Side-chain swaps in a minibinder against a MarR family regulator

The binder covered a helical surface of a MarR family DNA-binding transcriptional regulator from Micrococcales. On this surface, leucine, methionine and aromatic side chains lay among arginines, acidic residues and a histidine. All structures and binding effects described here were inferred by computation, not observed in experiments.

Target sequence: MDAHPGEHDRSGYWFADSDTDASSVEVLNLLRRYREAETAMRARVREDMGMGERDILALRFLLEARATGTVLRQKDIADKLDITTASASNLIDRLVRDGYAQRTPHPADRRSVAVEATDDGDREVRETLRRMHDRMYAATTAMDAQERAVVAVFLRRMIASVSTDDHAGDDGHTDHE

Starting binder, 68 residues: MSEEDREYRRFLIEFAREMLESSEETGDFSPESVERLRRIIRLLEEDGGDTADALFELFIIYFIPLPR

The two are predicted to dock like this:
């Protein structure tokens, strides 16, 4: 773009150096907005799957067991969630109905019912979580090493500024001496 | 293993170690999650772990935390 041509709105864009320069207040607001967006993203994951809080926790236990080759019983789910066996059975019914879990006879105790995540359930959760992270990771790899170093220094300072140590008041014990 | 895969593996190890260190001090994650973090780190360090599987397990722990 030429230095100052008055072509259309472009001449209005090019210089708001204030429009391209982030103020300290804008940076702080962006951090707050990121926190809000990340919280909303977590809520949408549960709603998109049609699951309540206990449902998603049960699915997590099943996915973890699947990864280690561990076989869980229905009562193990009840124990982990601190709910009754009847409640666990109803919860598992929902996961089975929705295709996230299946029941099988337990290999070591045929009187017990084993529960495991399905291939489709594993794939769906895996793809969802992977996509969420890959977008954030791509944002960091799009930066060069110097840019990441500057961001890292800034974030460490912000974390230190808002961290609660045992004194909770980093407000000025150095200043008070 | 490609250069990109090695770099990503190092990233996952670092991420898991930071979660583990935080949790060991503050109890942010359940004991079961902590044991899983240790296993993930070991597998990645041995070059035996699939990075896609490791990423998935880390993100389950990160995004769907268990009650403490």
């Amino acid at each position: 773009m030429d230095a100052h041509p008055g072509e259309h709105d472009r001449s209005g864009y090019w210089f708001a150096d204030s429009d391209t320069d982030a103020s300290s207040v804008e940076v702080l607001n962006l951090l707050r907005r990121y926190r809000e967006a990340e919280t909303a993203m977590r809520a949408r994951v549960r709603e998109d799957m049609g699951m309540g809080e206990r449902d998603i926790l049960a699915l997590r236990f099943l996915l973890e067991a699947r990864a280690t080759g561990t076989v869980l019983r229905q009562k193990d789910i009840a124990d982990k969630l601190d709910i009754t066996t009847a409640s666990a059975s109803n919860l598992i019914d929902r996961l089975v109905r929705d295709g996230y879990a299946q029941r099988t006879p337990h290999p070591a105790d045929r009187r017990s019912v084993a529960v495991e995540a399905t291939d489709d359930g594993d794939r769906e959760v895996r793809e969802t979580l992977r996509r969420m992270h890959d977008r954030m990771y791509a944002a960091t790899t799009a930066m060069d090493a110097q840019e990441r170093a500057v961001v890292a220094v800034f974030l460490r300072r912000m974390i230190a500024s808002v961290s609660t140590d045992d004194h909770a008041g980093d407000d000025g014990h150095t200043d008070h001496e | 293993m490609s250069e990109e895969d090695r770099e990503y593996r190092r990233f996952l190890i670092e991420f898991a170690r930071e979660m583990l260190e935080s949790s060991e001090e503050t109890g942010d994650f359940s004991p079961e999650s902590v044991e899983r973090l240790r296993r993930i780190i070991r597998l990645l360090e041995e070059d035996g772990g699939d990075t896609a599987d490791a990423l998935f397990e880390l993100f389950i722990i990160y995004f769907i935390p268990l009650p403490r």

The binder's third helix supplied much of the starting interface, setting F56, F59, I60 and F63 against a patch that included target L63, L129, M132 and H133. The loop after it reached target I56, L57, R60 and F61, and the first and second helices added further contacts. Each round made one or more swaps in the reference, the best design up to that point, and was judged against it.

In round 1, F11L/F63L in the binder weakened predicted binding to the target. Binder F11, in the first helix, had rested against target H133 and Y137, and binder F63 against target M41, L129, M132 and M136. The variant could not be placed reliably on the target, so its contacts were unknown. Leucine may have covered these surfaces less well than an aromatic ring, but the two swaps were not separated. The starting design remained the reference.

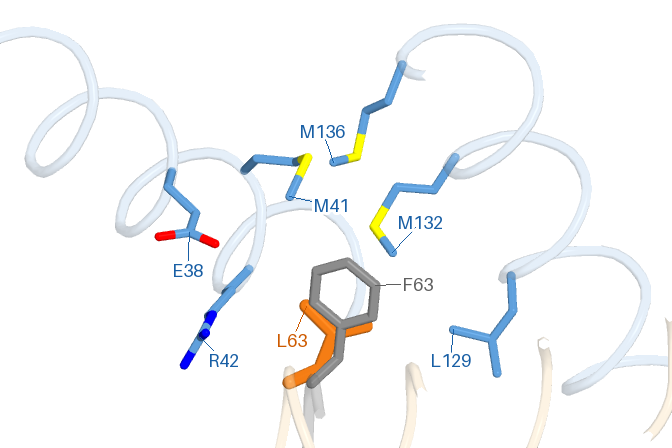
F63L is shown near target M41, L129, M132 and M136, with the old side chain gray, the new one orange and target residues blue, as in every close-up. In every panel, a dashed line is a polar contact in that particular model; the description keeps to bonds found in a majority of the models.

Once R36V/Y62F was in the sequence in round 2, predicted affinity was lower. Binder R36, in the second helix, had formed a salt bridge with target E64, and binder Y62, in the third, a backbone hydrogen bond with target R42. Valine cannot form a salt bridge, and phenylalanine lacks the tyrosine hydroxyl, but no dependable bound arrangement emerged to show whether either difference mattered. The pair was dropped.

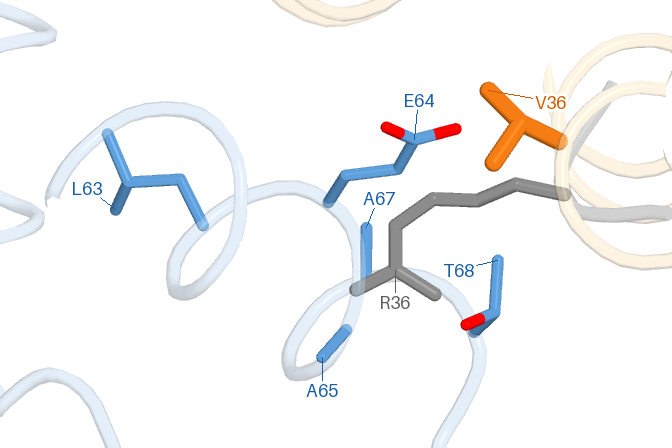
R36V is shown with target E64, A67 and T68.

Introduced in round 3, R36E/F59L was a large improvement for predicted binding, and the variant became the reference. Binder E36 gave up the bridge to target E64 and only grazed target T68, while binder L59 lay against target L129 and H133 just as the phenylalanine had. These contacts did not explain the gain. Leucine may have let the third helix seat better, or the added negative charge may have suited an arginine-rich surface. Either way, the original salt bridge appeared dispensable.

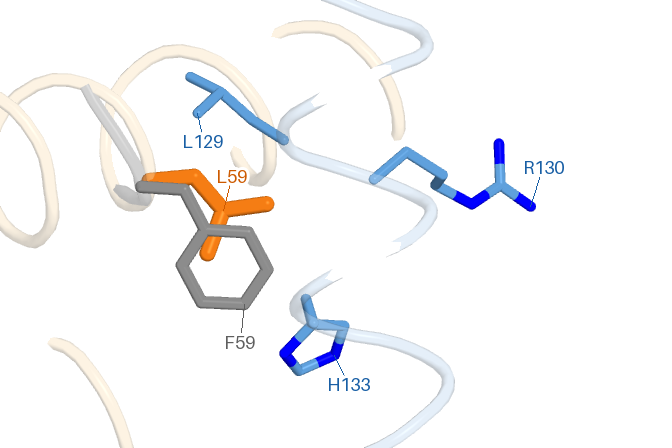
F59L is shown with target L129, R130 and H133.

In round 4, there was reason to expect that S33D/I60L made binding stronger. At binder position 33, in the second helix, a hydrogen bond to target R60 became a salt bridge. Binder L60 kept the isoleucine's contacts with target R60 and L63 and also reached target L129. Both the charge pairing and the different branching of leucine were plausible contributors, and both swaps were carried forward.

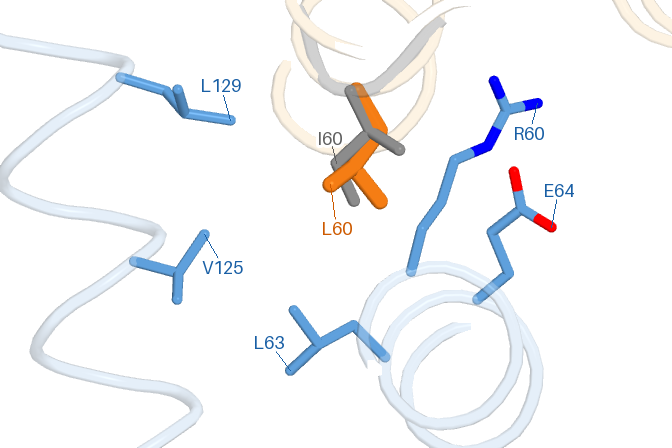
I60L is shown with target R60, L63 and L129.

The I61R swap of round 5 weakened modelled binding and was not kept. Binder I61, in the third helix, had only brushed target R60. The arginine formed a salt bridge with target E64, but also brought its positive charge close to target R60, while binder D33 now lay near the similarly charged target E64. These repulsions probably outweighed the new bridge.

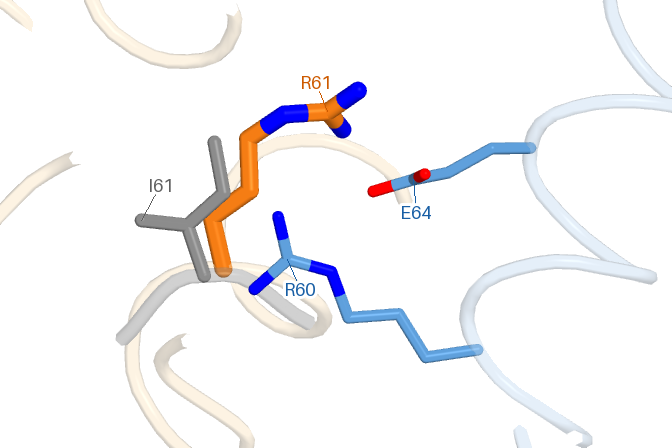
I61R is shown with target R60 and E64.

With F63I in the sequence in round 6, computed affinity was lower, and the reference stood. Binder I63 still met target L129 and M132 and leaned on target R42 and V45, but lost target M41 and M136 and the backbone hydrogen bond to R42. A new hydrogen bond from binder Y8 to target H133 did not compensate. This single swap suggested that the methionine-lined pocket preferred a broad aromatic ring to a shorter, branched side chain.

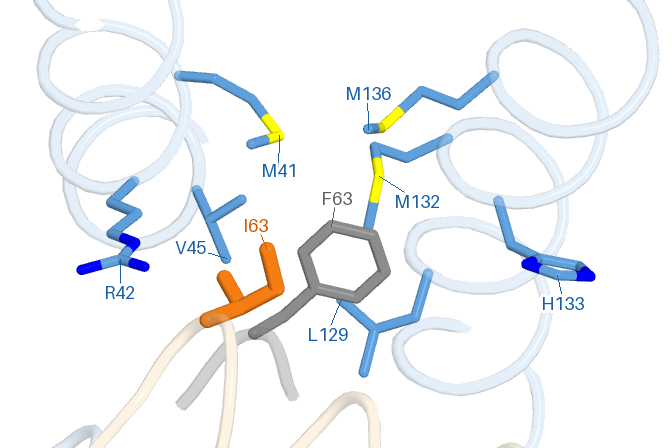
F63I is shown with target M41, R42, V45, L129, M132 and M136.

In round 7, D53R/L66W was a setback for predicted binding and was discarded. Reversing the charge at binder position 53, in the third helix, replaced a salt bridge to target R126 with glancing contact at target A67 and T68. In the binder's loop, W66 kept target R60 and F61 and added target L57 and K80, and binder E32 paired with K80. However, binder F56 lost target L129, and binder F63 lost its backbone bond to target R42. The losses seemed to outweigh the gains, though neither swap could be blamed alone.

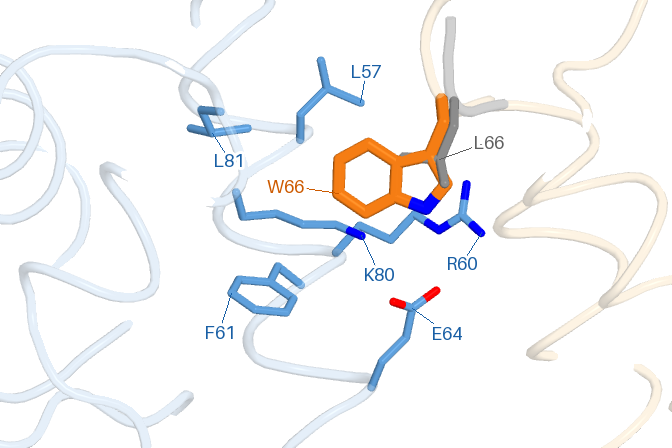
L66W is shown with target L57, R60, F61 and K80.

The F56W/L66Q pair of round 8 was expected to make binding far weaker and was not retained. Despite its larger ring, binder W56 held only target L63, V125 and R126, losing L129. Binder Q66 kept target F61 but lost target R60, while binder I64 picked up target L57. Tryptophan may have fitted poorly, and polar glutamine may have been a poor replacement for leucine against an aromatic neighbour.

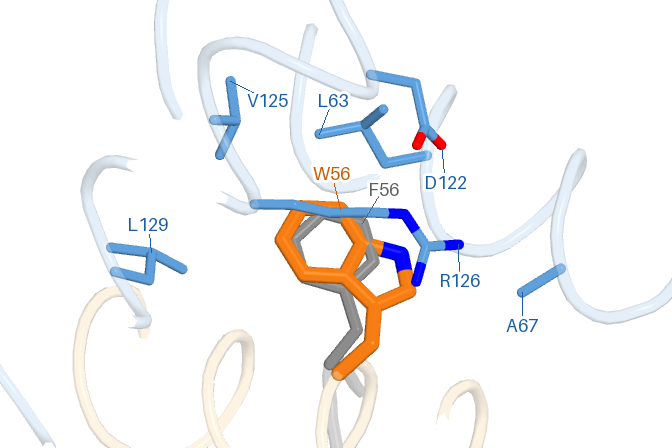
F56W is shown with target L63, V125, R126 and L129.

In round 9, L55V/L60I greatly weakened predicted binding, leaving the reference unchanged. Binder L55, in the third helix, had been lying along target R130, whereas valine found no lasting contact. Restoring isoleucine at binder position 60 kept target R60 but lost target L63 and L129. Binder F56 also lost target L63, and binder F63 its backbone bond to target R42, although binder Y8 gained a hydrogen bond to target H133. Both new residues branch next to the backbone, which may have limited their reach and suited the helix less well.

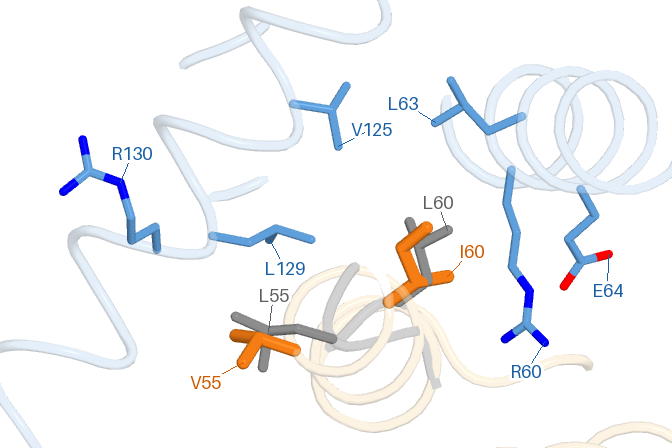
L60I and L55V are shown with target R60, L63, L129 and R130.

Once L55F was in place in round 10, predicted affinity was higher, and this variant became the reference. Binder F55 preserved the contact with target R130 and extended to target H133. Because the swap came alone, the gain could be assigned to it. The larger, flat ring probably spanned the arginine and histidine better, a reading consistent with the loss of contact seen with valine.

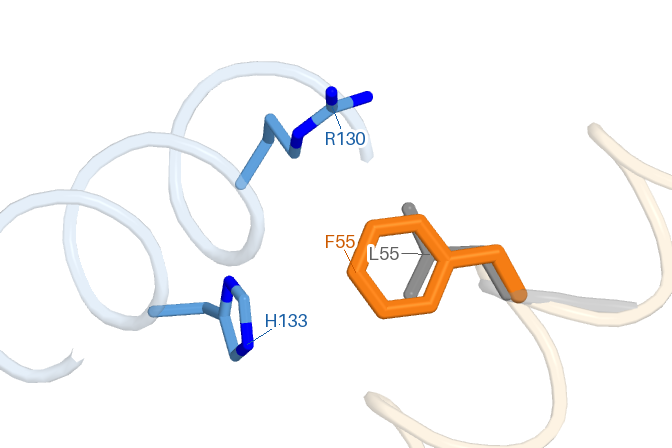
L55F is shown with target R130 and H133.

Introduced in round 11, F56L/E57W set back computed binding and was dropped. Binder F56 had contacted target L63, V125 and R126, of which leucine retained only R126. Next to it in the third helix, binder E57 had touched target A67, and tryptophan added target E64 and T68. Binder A52 also gained a backbone hydrogen bond to target R126, and binder I64 reached target L57. These additions may have been worth less than the lost phenylalanine packing.

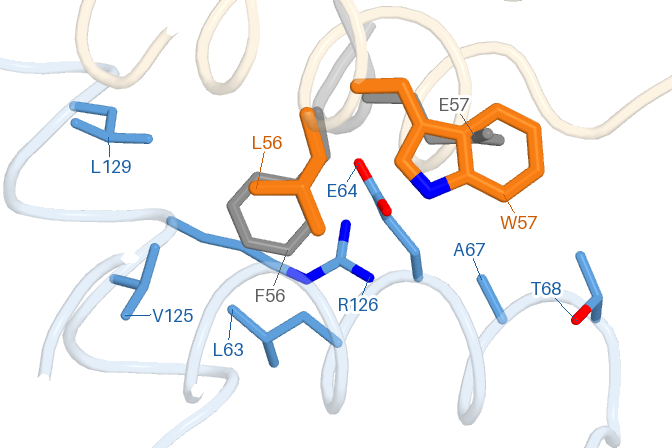
F56L and E57W are shown with target L63, E64, A67, T68, V125 and R126.

In round 12, there was reason to expect that F11Y made binding neither stronger nor weaker. In the reference, binder F11 sat against target Y137. Tyrosine kept that contact and also met target H133, forming a hydrogen bond with it. The bond may only have repaid the cost of removing water from the hydroxyl. The reference kept phenylalanine.

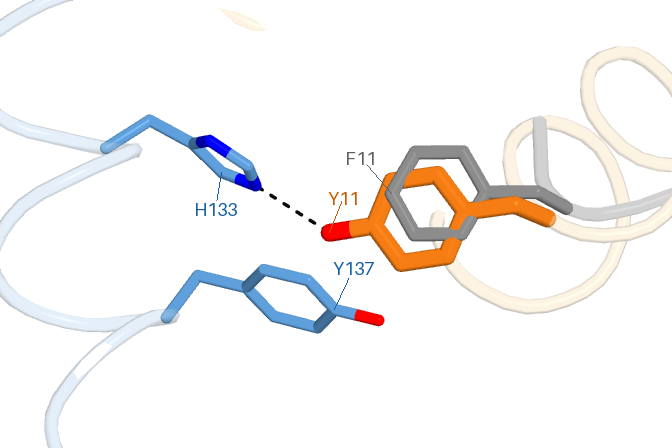
F11Y is shown with target H133 and Y137.

The A52E/I64F pair of round 13 left predicted binding about as it was and was not adopted. Binder position 52, in the third helix, made only marginal contact with target R126 as either alanine or glutamate, so the new charge found no salt bridge. In the loop, binder F64 kept target I56 and the backbone hydrogen bond to target R60, but traded packing against R60 for target L129, possibly an even exchange.

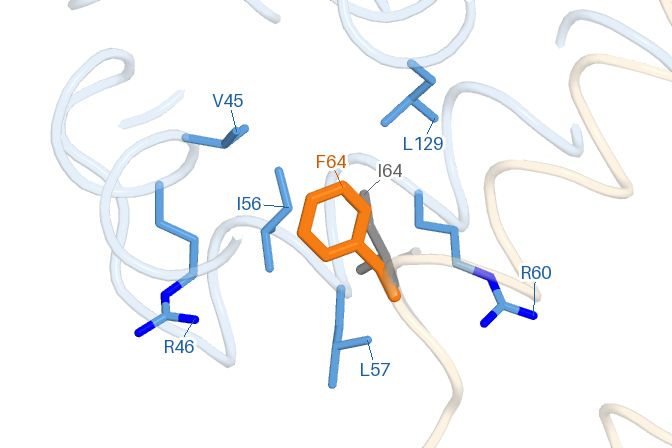
I64F is shown with target I56, R60 and L129.

With Y62W in the sequence in round 14, modelled affinity was essentially unchanged. Both residues made the same backbone hydrogen bond to target R42, and the larger ring added no contact. This binder position therefore seemed to engage the target mainly through the backbone. Tyrosine stayed in the reference.

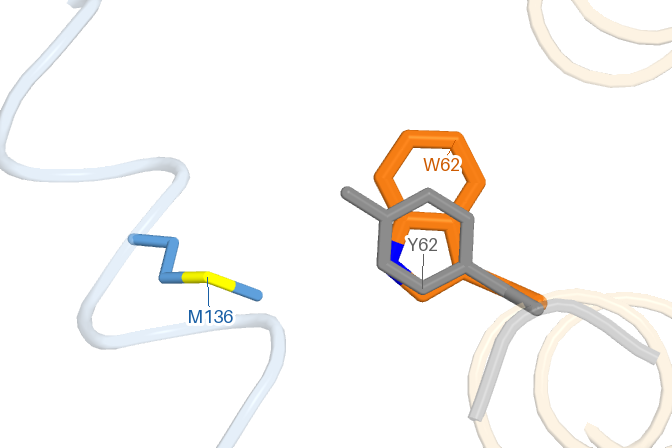
Y62W is shown with target M136.

In round 15, E57S/L59R was a setback for predicted binding and was not kept. Binder S57 lost the glutamate's contact with target A67, while binder R59 still lay against target L129 and H133. Placing a charge against a target leucine may have been costly, as may making the binder more positive near the target's arginines, but the effects were not separated.

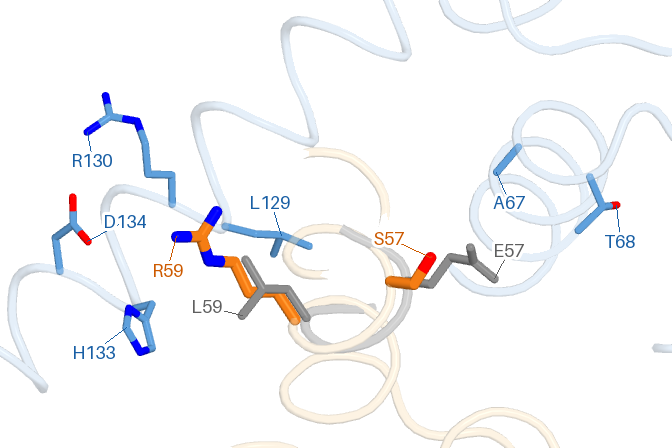
L59R and E57S are shown with target A67, L129, R130 and H133.

The best design overall was the reference established in round 10, carrying S33D/R36E/L55F/F59L/I60L. It was predicted to bind far better than the starting design, and its interface was modelled with confidence.

Final binder sequence: MSEEDREYRRFLIEFAREMLESSEETGDFSPEDVEELRRIIRLLEEDGGDTADAFFELLLIYFIPLPR

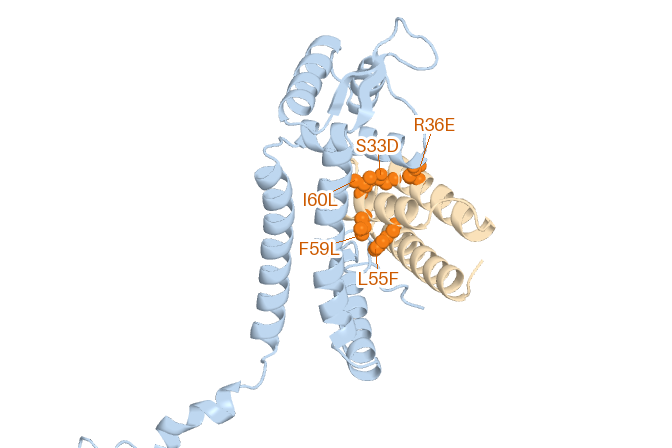
The whole final complex is shown with the target pale blue, the binder pale orange and the side chains that differ from the start as orange spheres.

The predictions favored a binder whose third helix presented a hydrophobic face of well-matched shapes. Phenylalanine was preferred at binder position 63, in the pocket of target M41, M132 and M136, and at 55, across target R130 and H133. On the less direct evidence of paired swaps, phenylalanine also suited binder position 56, and leucine suited 59 and 60, beside target L129. Around this core, the favored design paired binder D33 and D53 with target R60 and R126 and carried glutamate at 36 and 57. It also kept an aromatic ring at binder position 11 and nonpolar I64, L66 and P67 in the loop.

The predictions disfavored isoleucine at binder position 63 and arginine at 61, along with pairs that shortened 55, resized 56, made 66 polar or put arginine at 53 or 59. Larger side chains at binder positions 11, 52, 62 and 64 were tolerated without computed benefit. Overall, the models favored preserving the hydrophobic core and meeting the target's arginines with acidic residues over adding contacts at the expense of either.